# Side-chain replacements in a minibinder against a type III restriction endonuclease domain

The target was a type III restriction enzyme C-terminal endonuclease domain-containing protein from Bacillota.

Target sequence: MIGTRNYNLKQSYHFTERVSLYAPYTAKLQSVLFDGIRKGVFDSAKFDSQPELQFARVLESDTDVLNWLRPAPQEFNITYNHGHSYEPDFVVETENMIYLIEIKGEDKLNDPDVIAKKKRGIQYCEAASRWGEANGYKGWRYLFIPSQQIMPNSSFSWLARQFQEL

Starting minibinder sequence: MKIRIRFFLKFKDPKYAKEAVEVLRDLLGEEKVKVLDENSFEALVDEESEAYVTYKRQLFLKFLYKRGRISEDDVREEREEL

Co-folded model of the target and the binder:
């Protein structure tokens, strides 16, 4: 499969609307491209749930966040469980740390596939942190954020302190 | 664990491909990046450097797109666990 990244995002999805990230939006997200992103690696993104959309707004408002990535298909593939792959919901960079982020409903915590992805995500960040220490780069931390914890007034810094895993 | 990653890019000018190869070689070491032709290369990425290579690639792709240096919007990545 040929995939370029954010500019080919529109080839992977059929968008019927473009909406500012900063505009209220409560309708279905399947065909909506959000733009006006200021701290993203790319200036537009597609979200799969209202908590993910709200989380992007939380990232945009947090002064410690330097860059964030909402991976489109094939943009950030992590291999797990012998050839399976997944993409994190977000990758977030602050001055001191990079976070690999999964947002999931609390009712999914015991799903074997969710557990396997989480285990690999933690291992991925541990390996990255070892390499960063040896080569003068910042560490990585895995965040598993319950979607129910993401509110309009949430702080990314607080979420990171509560839900990071090592 | 070793992961083979092969990037296929179509550059408007071979100097942009050379620039990309230099960035990856600085990150990974000369022996871990193999040029396949003037527009494509293969990188061997270990588990410990994978996160940084993957993230740096996205920043680099953003740079290329914003400057129109890619001859096509064709970026292909092949991953294989070794």
């Amino acid at each position: 499969m040929i995939g370029t990244r954010n500019y080919n995002l529109k080839q992977s999805y059929h968008f019927t609307e473009r909406v500012s990230l900063y505009a209220p939006y409560t309708a279905k997200l399947q065909s909506v491209l959000f733009d006006g992103i200021r701290k993203g690696v790319f200036d537009s993104a597609k979200f799969d749930s209202q908590p993910e959309l709200q989380f992007a707004r939380v990232l945009e408002s947090d002064t410690d966040v330097l860059n964030w990535l909402r991976p489109a298909p094939q943009e950030f593939n992590i291999t797990y469980n012998h050839g399976h792959s997944y993409e994190p919901d977000f990758v977030v960079e602050t001055e001191n740390m990079i976070y690999l982020i999964e947002i999931k409903g609390e009712d999914k915590l015991n799903d074997p596939d969710v557990i396997a992805k989480k285990k690999r995500g933690i291992q991925y960040c541990e390996a990255a942190s070892r390499w960063g220490e040896a080569n003068g780069y910042k560490g990585w931390r895995y965040l598993f954020i319950p979607s129910q914890q993401i509110m309009p007034n949430s702080s990314f810094s607080w979420l990171a302190r509560q839900f990071q895993e090592l | 664990m070793k992961i083979r990653i092969r990037f296929f890019l179509k550059f408007k000018d071979p100097k942009y491909a050379k620039e990309a190869v230099e960035v990856l070689r600085d990150l990974l070491g000369e022996e871990k990046v193999k040029v396949l032709d003037e527009n494509s290369f293969e990188a061997l990425v270990d588990e410990e450097s994978e996160a940084y290579v993957t993230y740096k690639r996205q920043l680099f792709l953003k740079f290329l797109y914003k400057r129109g240096r890619i001859s096509e919007d064709d970026v292909r990545e092949e991953r294989e666990e070794l």

All structures and binding outcomes described here were predicted computationally, and none was measured.

## E48V + Y52N

The starting design was the first parent, the running best against which a candidate was compared. Its loop residue E48 touched target A127 and W131 and formed a salt bridge with R130. Y52, on binder helix 2, lay among target A128, W131, G132, Y137 and W140.

Predicted binding was weaker, and the parent was kept. The candidate could not be placed reliably. Lost aromatic packing and a lost charge pair were both plausible causes.

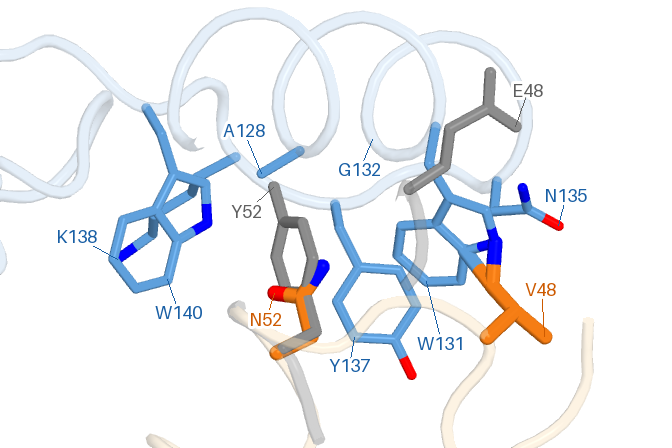
Y52N and E48V near target W131, Y137 and W140, with old side chains gray, new ones orange and target residues blue. In every panel, a dashed line is a polar contact in that particular model; the description keeps to bonds found in a majority of the models.

## L9I + R76Y

Binder L9, on strand 1, had no consistent target contact, while R76, on strand 4, grazed target M1 and I2.

This candidate came out ahead in the prediction and became the parent. I9 remained out of contact, and Y76 rested against target G3. A flat ring may suit the exposed backbone of a glycine, although an internal effect of I9 could not be excluded.

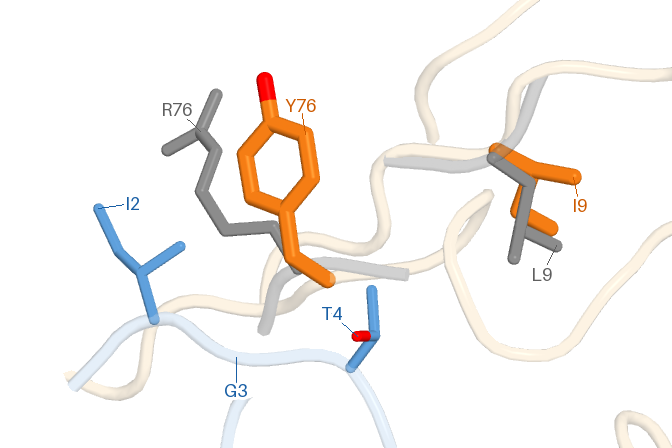
R76Y and L9I with target I2, G3 and T4, the old binder overlaid on the new pose.

## E50S + E81D

E50, on binder helix 2, lay against target Y124, and E81, on strand 4, just reached target T79.

The pair underperformed in silico and was dropped. S50 hydrogen-bonded to target Y124, while D81 stayed marginal. The binder moved and its K62 lost a hydrogen bond to target N67, which may have outweighed the new polar contacts.

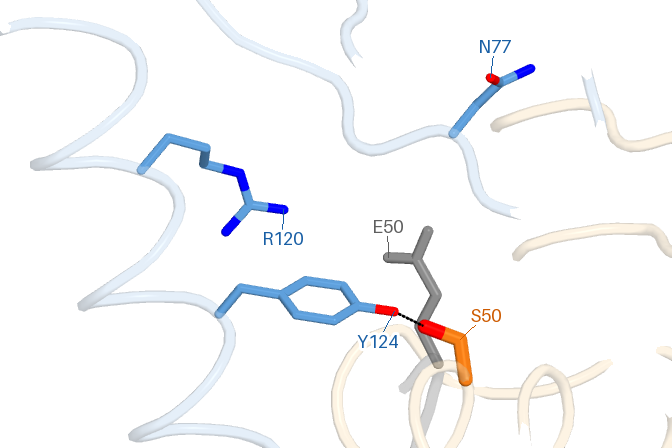
E50S beside target N77, R120 and Y124.

## E48L + R57F + L59A

Binder E48 paired with target R130. On helix 2, R57 hydrogen-bonded to the backbone of target E75, and L59 brushed target N67 and E93.

Predicted binding was much weaker, so the parent stood. In a shifted pose, L48 still touched target A127 and W131, A59 met target V41, and F57 had no lasting partner. Hydrophobic side chains could supply neither the salt bridge nor the hydrogen bond, which probably contributed.

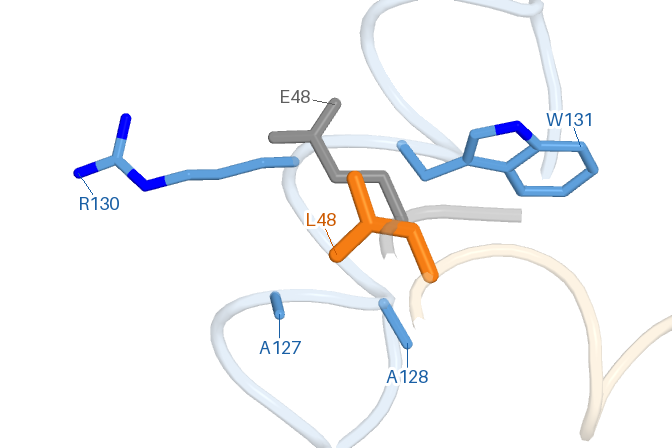
E48L beside target A127, R130 and W131.

## Y55K + K62M + Y76F

Y55, on binder helix 2, sat against target V91, I98 and W140 and hydrogen-bonded to E93. Further along, K62 touched target V41 and bonded to N67, while binder Y76 covered target G3.

The candidate fell far behind in the prediction and was discarded. No dependable pose emerged. A lysine in a largely hydrophobic site was a likely liability, but the other replacements also removed hydrogen-bonding groups.

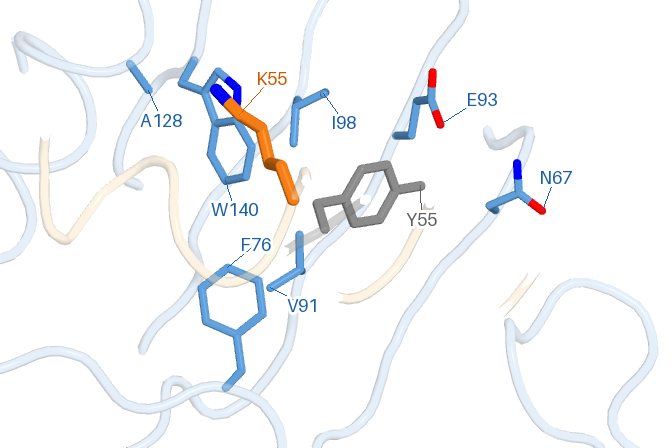
Y55K overlaid on the parent's pose, with target V91, E93, I98 and W140.

## E50M + Y76T

In the parent, E50 contacted target Y124, and Y76 contacted target G3.

These replacements underperformed badly in silico and were not retained. M50 only skimmed target Y124, and T76 hydrogen-bonded to target N6. Binder V75 and R79 also gained contacts near the target's N-terminus. Reduced packing may have mattered, but the contacts did not explain so large a decline.

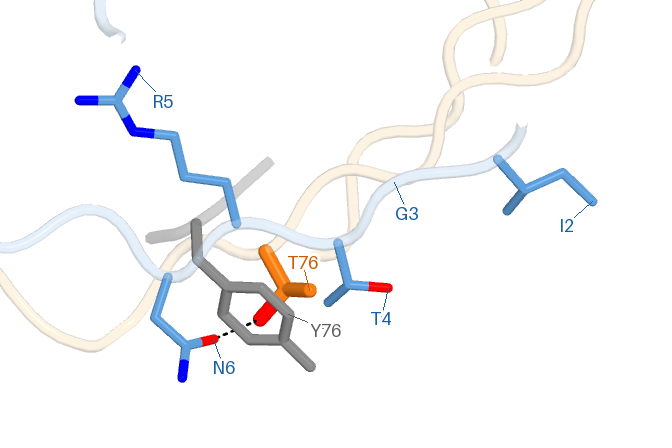
Y76T beside target residues I2 through N6.

## V45P + Y52W + K66R

Neither V45, in a binder loop, nor K66, on helix 2, consistently touched the target. Binder Y52 occupied the site lined by target W131, Y137 and W140 and bonded to the K138 backbone.

Predicted binding was stronger, and all three replacements were carried forward. W52 added packing against target I98 and K138 and bonded to the A128 backbone. R66 hydrogen-bonded to the backbone of target I37, G40, V41 and F42, while P45 stayed uninvolved. The larger ring plausibly filled its site better, and arginine could donate to several carbonyls at once, but their contributions were not separated.

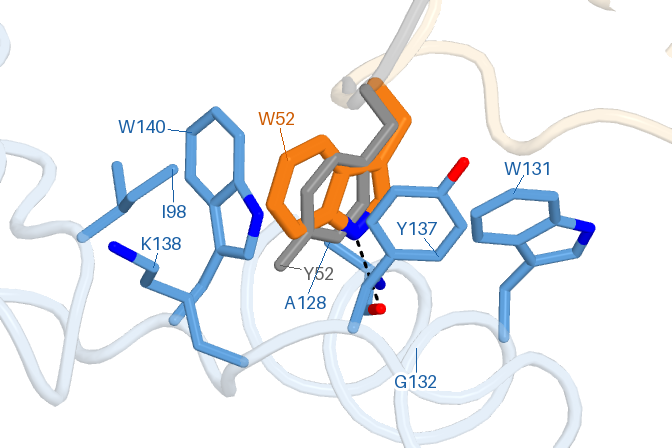
Y52W among target I98, A128, W131, Y137 and W140.

## E50R + Y55F

Binder E50 now formed a salt bridge with target R120 besides touching Y124. Binder Y55 hydrogen-bonded to target N67 and E93.

The prediction put this candidate far behind, leaving the parent in place. The pose changed, and F55 kept the packing but lacked the hydroxyl needed for hydrogen bonds. R50 hardly reached the target. The missing hydroxyl and a positive charge near target R120 could each have been costly.

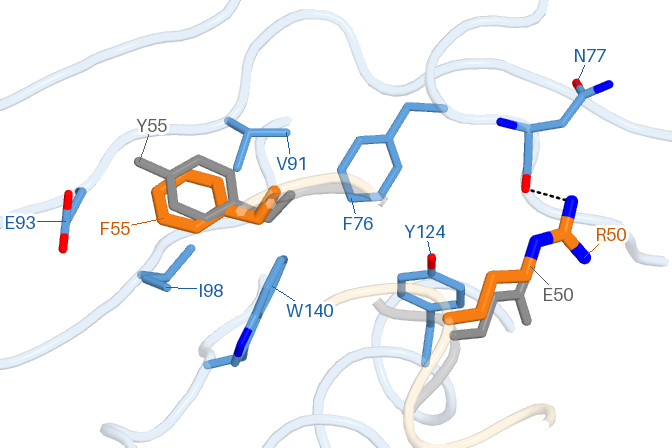
Y55F and E50R with target V91, E93, Y124 and W140.

## R66K + E72F

Binder R66 bonded to the backbone of the target loop spanning I37 to F42. E72, in a binder loop, lightly touched target R5.

Much weaker predicted binding ruled this pair out. K66 merely grazed target V41, and F72 found no stable contact. Lysine's single amino group apparently could not reproduce the network made by arginine's broad guanidinium group, though E72F may have shared responsibility.

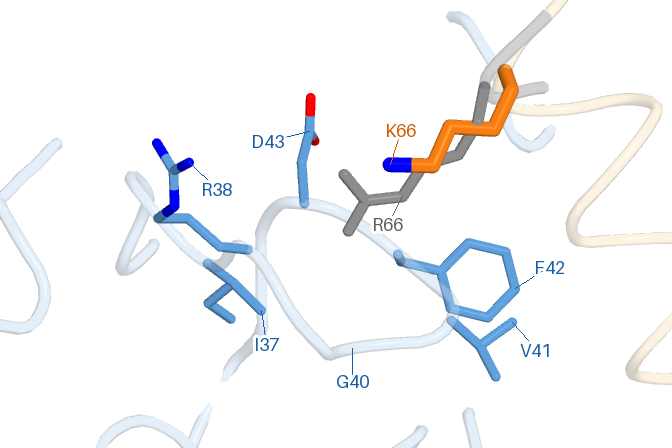
R66K beside target I37, G40, V41, F42 and D43.

## E47K + R57G

Binder loop residue E47 hydrogen-bonded through its backbone to target W131, and R57 made only glancing contact with target E75.

The candidate heavily underperformed in silico and was set aside. Its placement was uncertain, and the parent's sparse side-chain contacts here offered little explanation. Glycine may have destabilized helix 2, or the charge reversal may have been unfavorable.

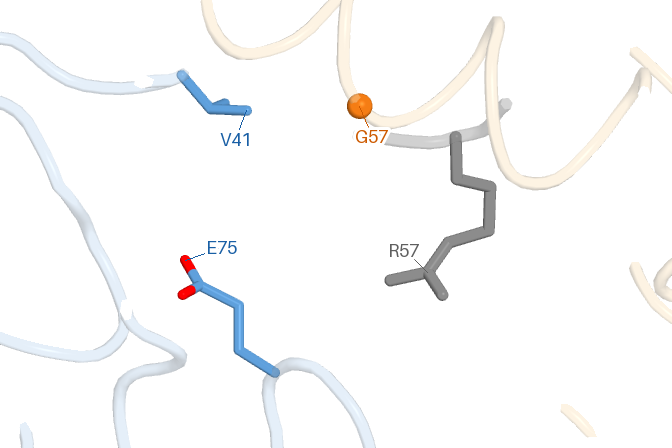
R57G overlaid on the parent's pose, with target V41 and E75.

## Q58K + R66I

Q58, on binder helix 2, touched target L69 and bonded to the E75 backbone. Binder R66 engaged the target loop around G40.

Predicted binding weakened sharply, and neither replacement was kept. K58 preserved the glutamine's contacts and added a salt bridge to target E75, but I66 lost hold of the loop and the binder shifted. The new charge pair probably could not offset the lost hydrogen bonds.

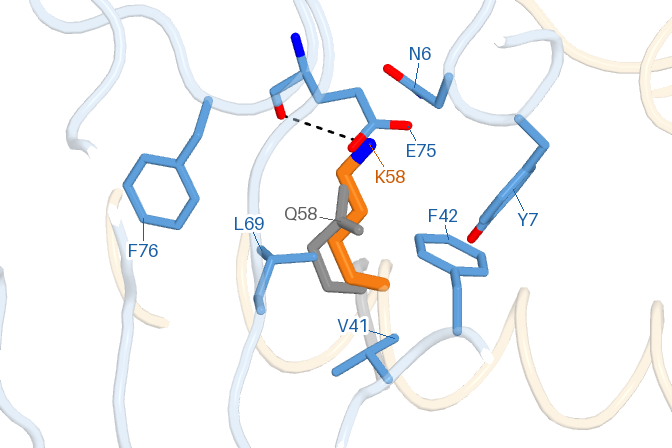
Q58K near target F42, L69 and E75.

## E50K + G68L

Binder E50 contacted target R120 and Y124, whereas G68, in a binder loop, had no regular target partner.

This candidate finished far behind the parent in the prediction and was dropped. Without a trustworthy pose, the cause remained open. K50 may have repelled target R120, and leucine may have strained a turn suited to glycine.

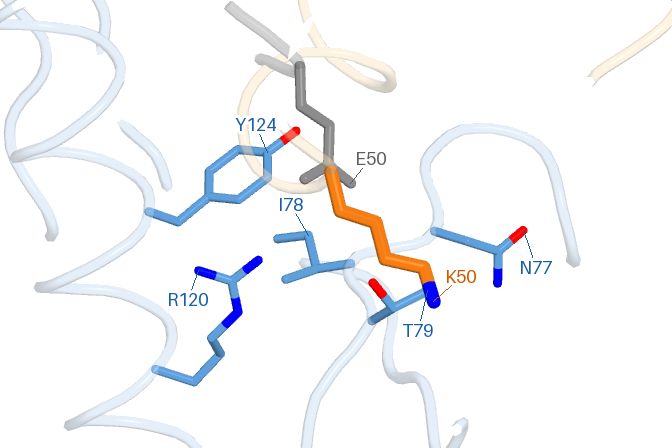
E50K overlaid on the parent's pose, with target N77, R120 and Y124.

## Q58R + K62I

Binder Q58 contacted target L69 and E75, while K62 touched target V41 and hydrogen-bonded to N67.

The parent was retained because the candidate underperformed by a wide margin in silico. R58 formed a salt bridge with target E75, and I62 lay against target V41 and F42. However, the bond from position 62 to N67 disappeared, and in the altered pose binder K56 left target Y137. The added contacts seemingly came at the expense of better ones.

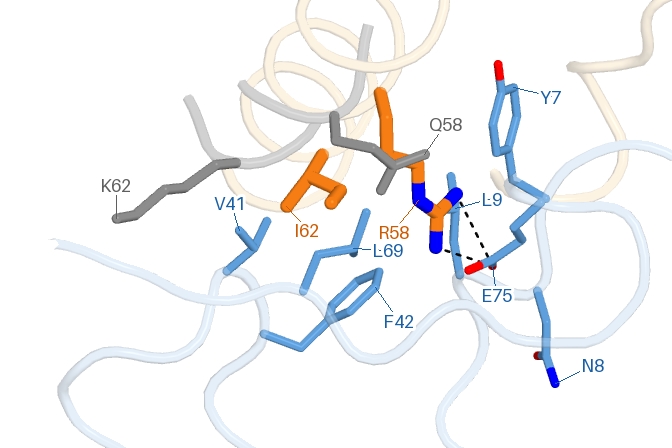
Q58R and K62I with target Y7, V41, F42, L69 and E75.

## A17P + E50V

A17, on binder helix 1, made no persistent target contact. Binder E50 lay on target Y124 and paired with R120.

The candidate outperformed the parent in silico and succeeded it. V50 kept the Y124 contact without the salt bridge, and P17 stayed off the interface. As the pose adjusted, binder E48 regained an earlier salt bridge to target R130, and W52 reached target G132. A compact hydrophobic side chain may suit the Y124 ring, although proline could have acted indirectly.

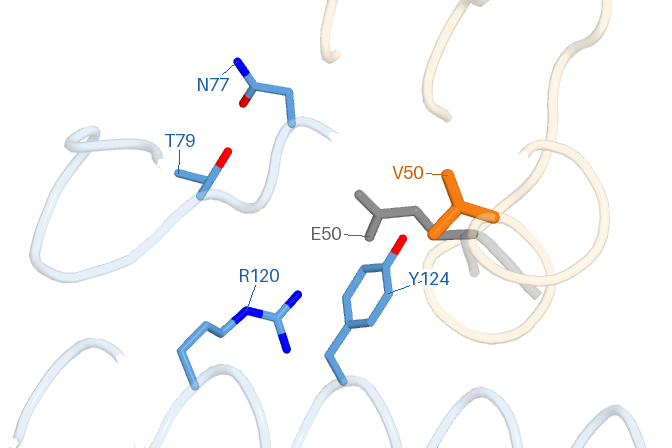
E50V beside target N77, T79, R120 and Y124.

## V50E + W52Y

These replacements restored two starting residues. Binder V50 had touched target Y124, and W52 had filled the site around target I98, W131 and W140.

Predicted binding was far weaker, so V50 and W52 stayed. E50 scarcely touched target Y124, and Y52 recovered its original hydrogen bonds but no longer reached target I98. This suggested that nonpolar packing mattered here, without showing which position mattered more.

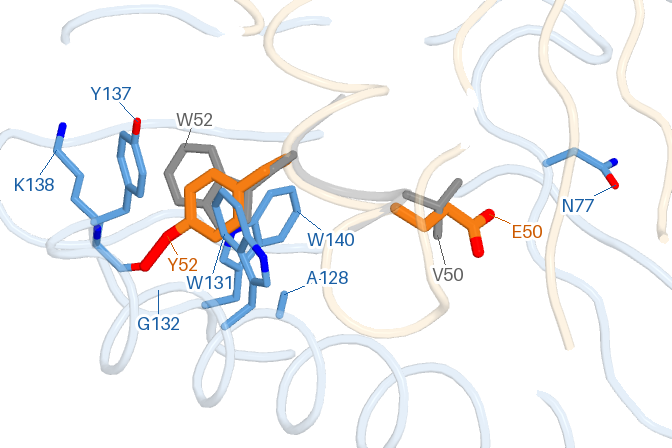
W52Y and V50E with target N77, W131, Y137 and W140.

## K62I + E72R

Binder K62 hydrogen-bonded to target N67 and the K39 backbone. Binder E72 touched target R5 and F42, close to the similarly charged D43.

The pair came out far behind in the prediction and was rejected. R72 removed the like-charge pairing and bonded to target S44, but I62 retained only packing against target V41. Losing the lysine's hydrogen bonds may have dominated.

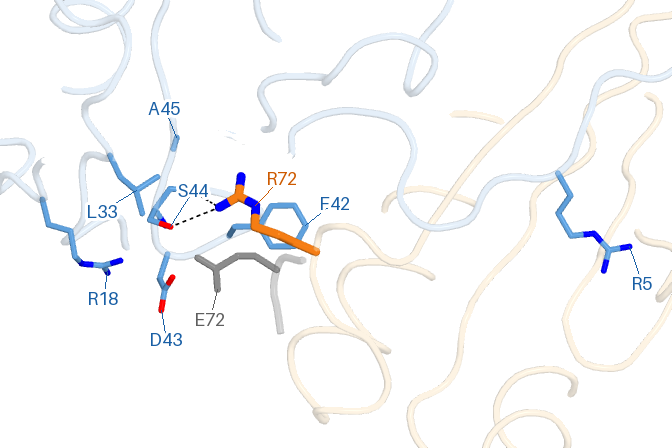
E72R near target R5, F42, D43 and S44.

## E48A + Q58K + Y65R

Binder E48 paired with target R130, and Q58 bonded to target E75. Y65, on binder helix 2, rested on target F42 and hydrogen-bonded to D43.

Predicted binding dropped steeply, and the parent was unchanged. The complex could not be modelled with confidence. Removing a salt bridge and an aromatic contact from opposite ends of the helix was a possible cause.

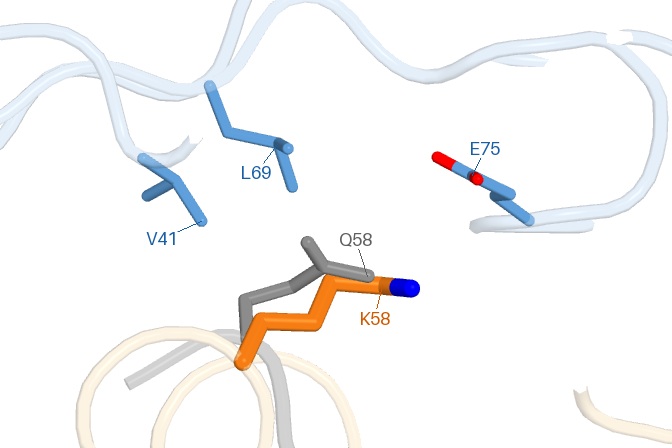
Q58K beside target V41, L69 and E75.

## R66S + E77A

Binder R66 bonded to the backbone of target I37, G40 and F42. E77, on binder strand 4, sat near another negative charge, target E75.

The candidate underperformed in silico and was not adopted. Neither S66 nor A77 maintained a target contact. Serine was probably too short to reach the loop, and any relief of charge repulsion appeared insufficient to compensate.

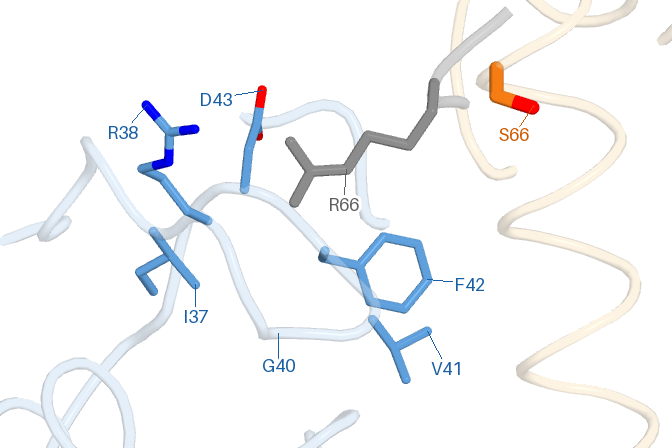
R66S beside target I37, G40, F42 and D43.

## The final design and the target's preferences

The best design carried L9I + A17P + V45P + E50V + Y52W + K66R + R76Y. Its predicted binding was far stronger than that of the starting design, and its interface was modelled with confidence.

Final sequence: MKIRIRFFIKFKDPKYPKEAVEVLRDLLGEEKVKVLDENSFEALPDEESVAWVTYKRQLFLKFLYRRGRISEDDVYEEREEL

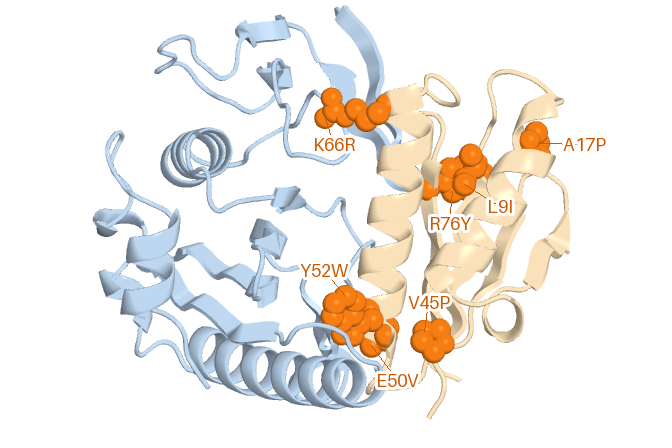
The final complex, with the target pale blue, the binder pale orange and side chains that differ from the start as orange spheres.

Because replacements were always combined, preferences at single positions remained inferences. The predictions favored an interface carried by binder helix 2. At one end, they favored a compact hydrophobic residue at 50 against target Y124, tryptophan at 52 among target W131, Y137 and W140, and tyrosine at 55, whose ring met target V91 and I98 while its hydroxyl reached N67 and E93. An acidic residue at binder 48 complemented target R130.

Further along the helix, the favored side chains were hydrogen-bond donors: R57 and Q58 facing target E75, K62 facing target N67, Y65 against target F42 and D43, and R66 bonding to the backbone of the target's I37 to F42 loop. On strand 4, Y76 added packing, ultimately against target N8.

The predictions disfavored candidates that shrank binder residue 52, removed the hydroxyl at 55, placed a positive charge at 50, made 48 or 62 nonpolar, or replaced arginine at 57 or 66. New salt bridges from position 58 did not rescue candidates that gave up existing hydrogen bonds.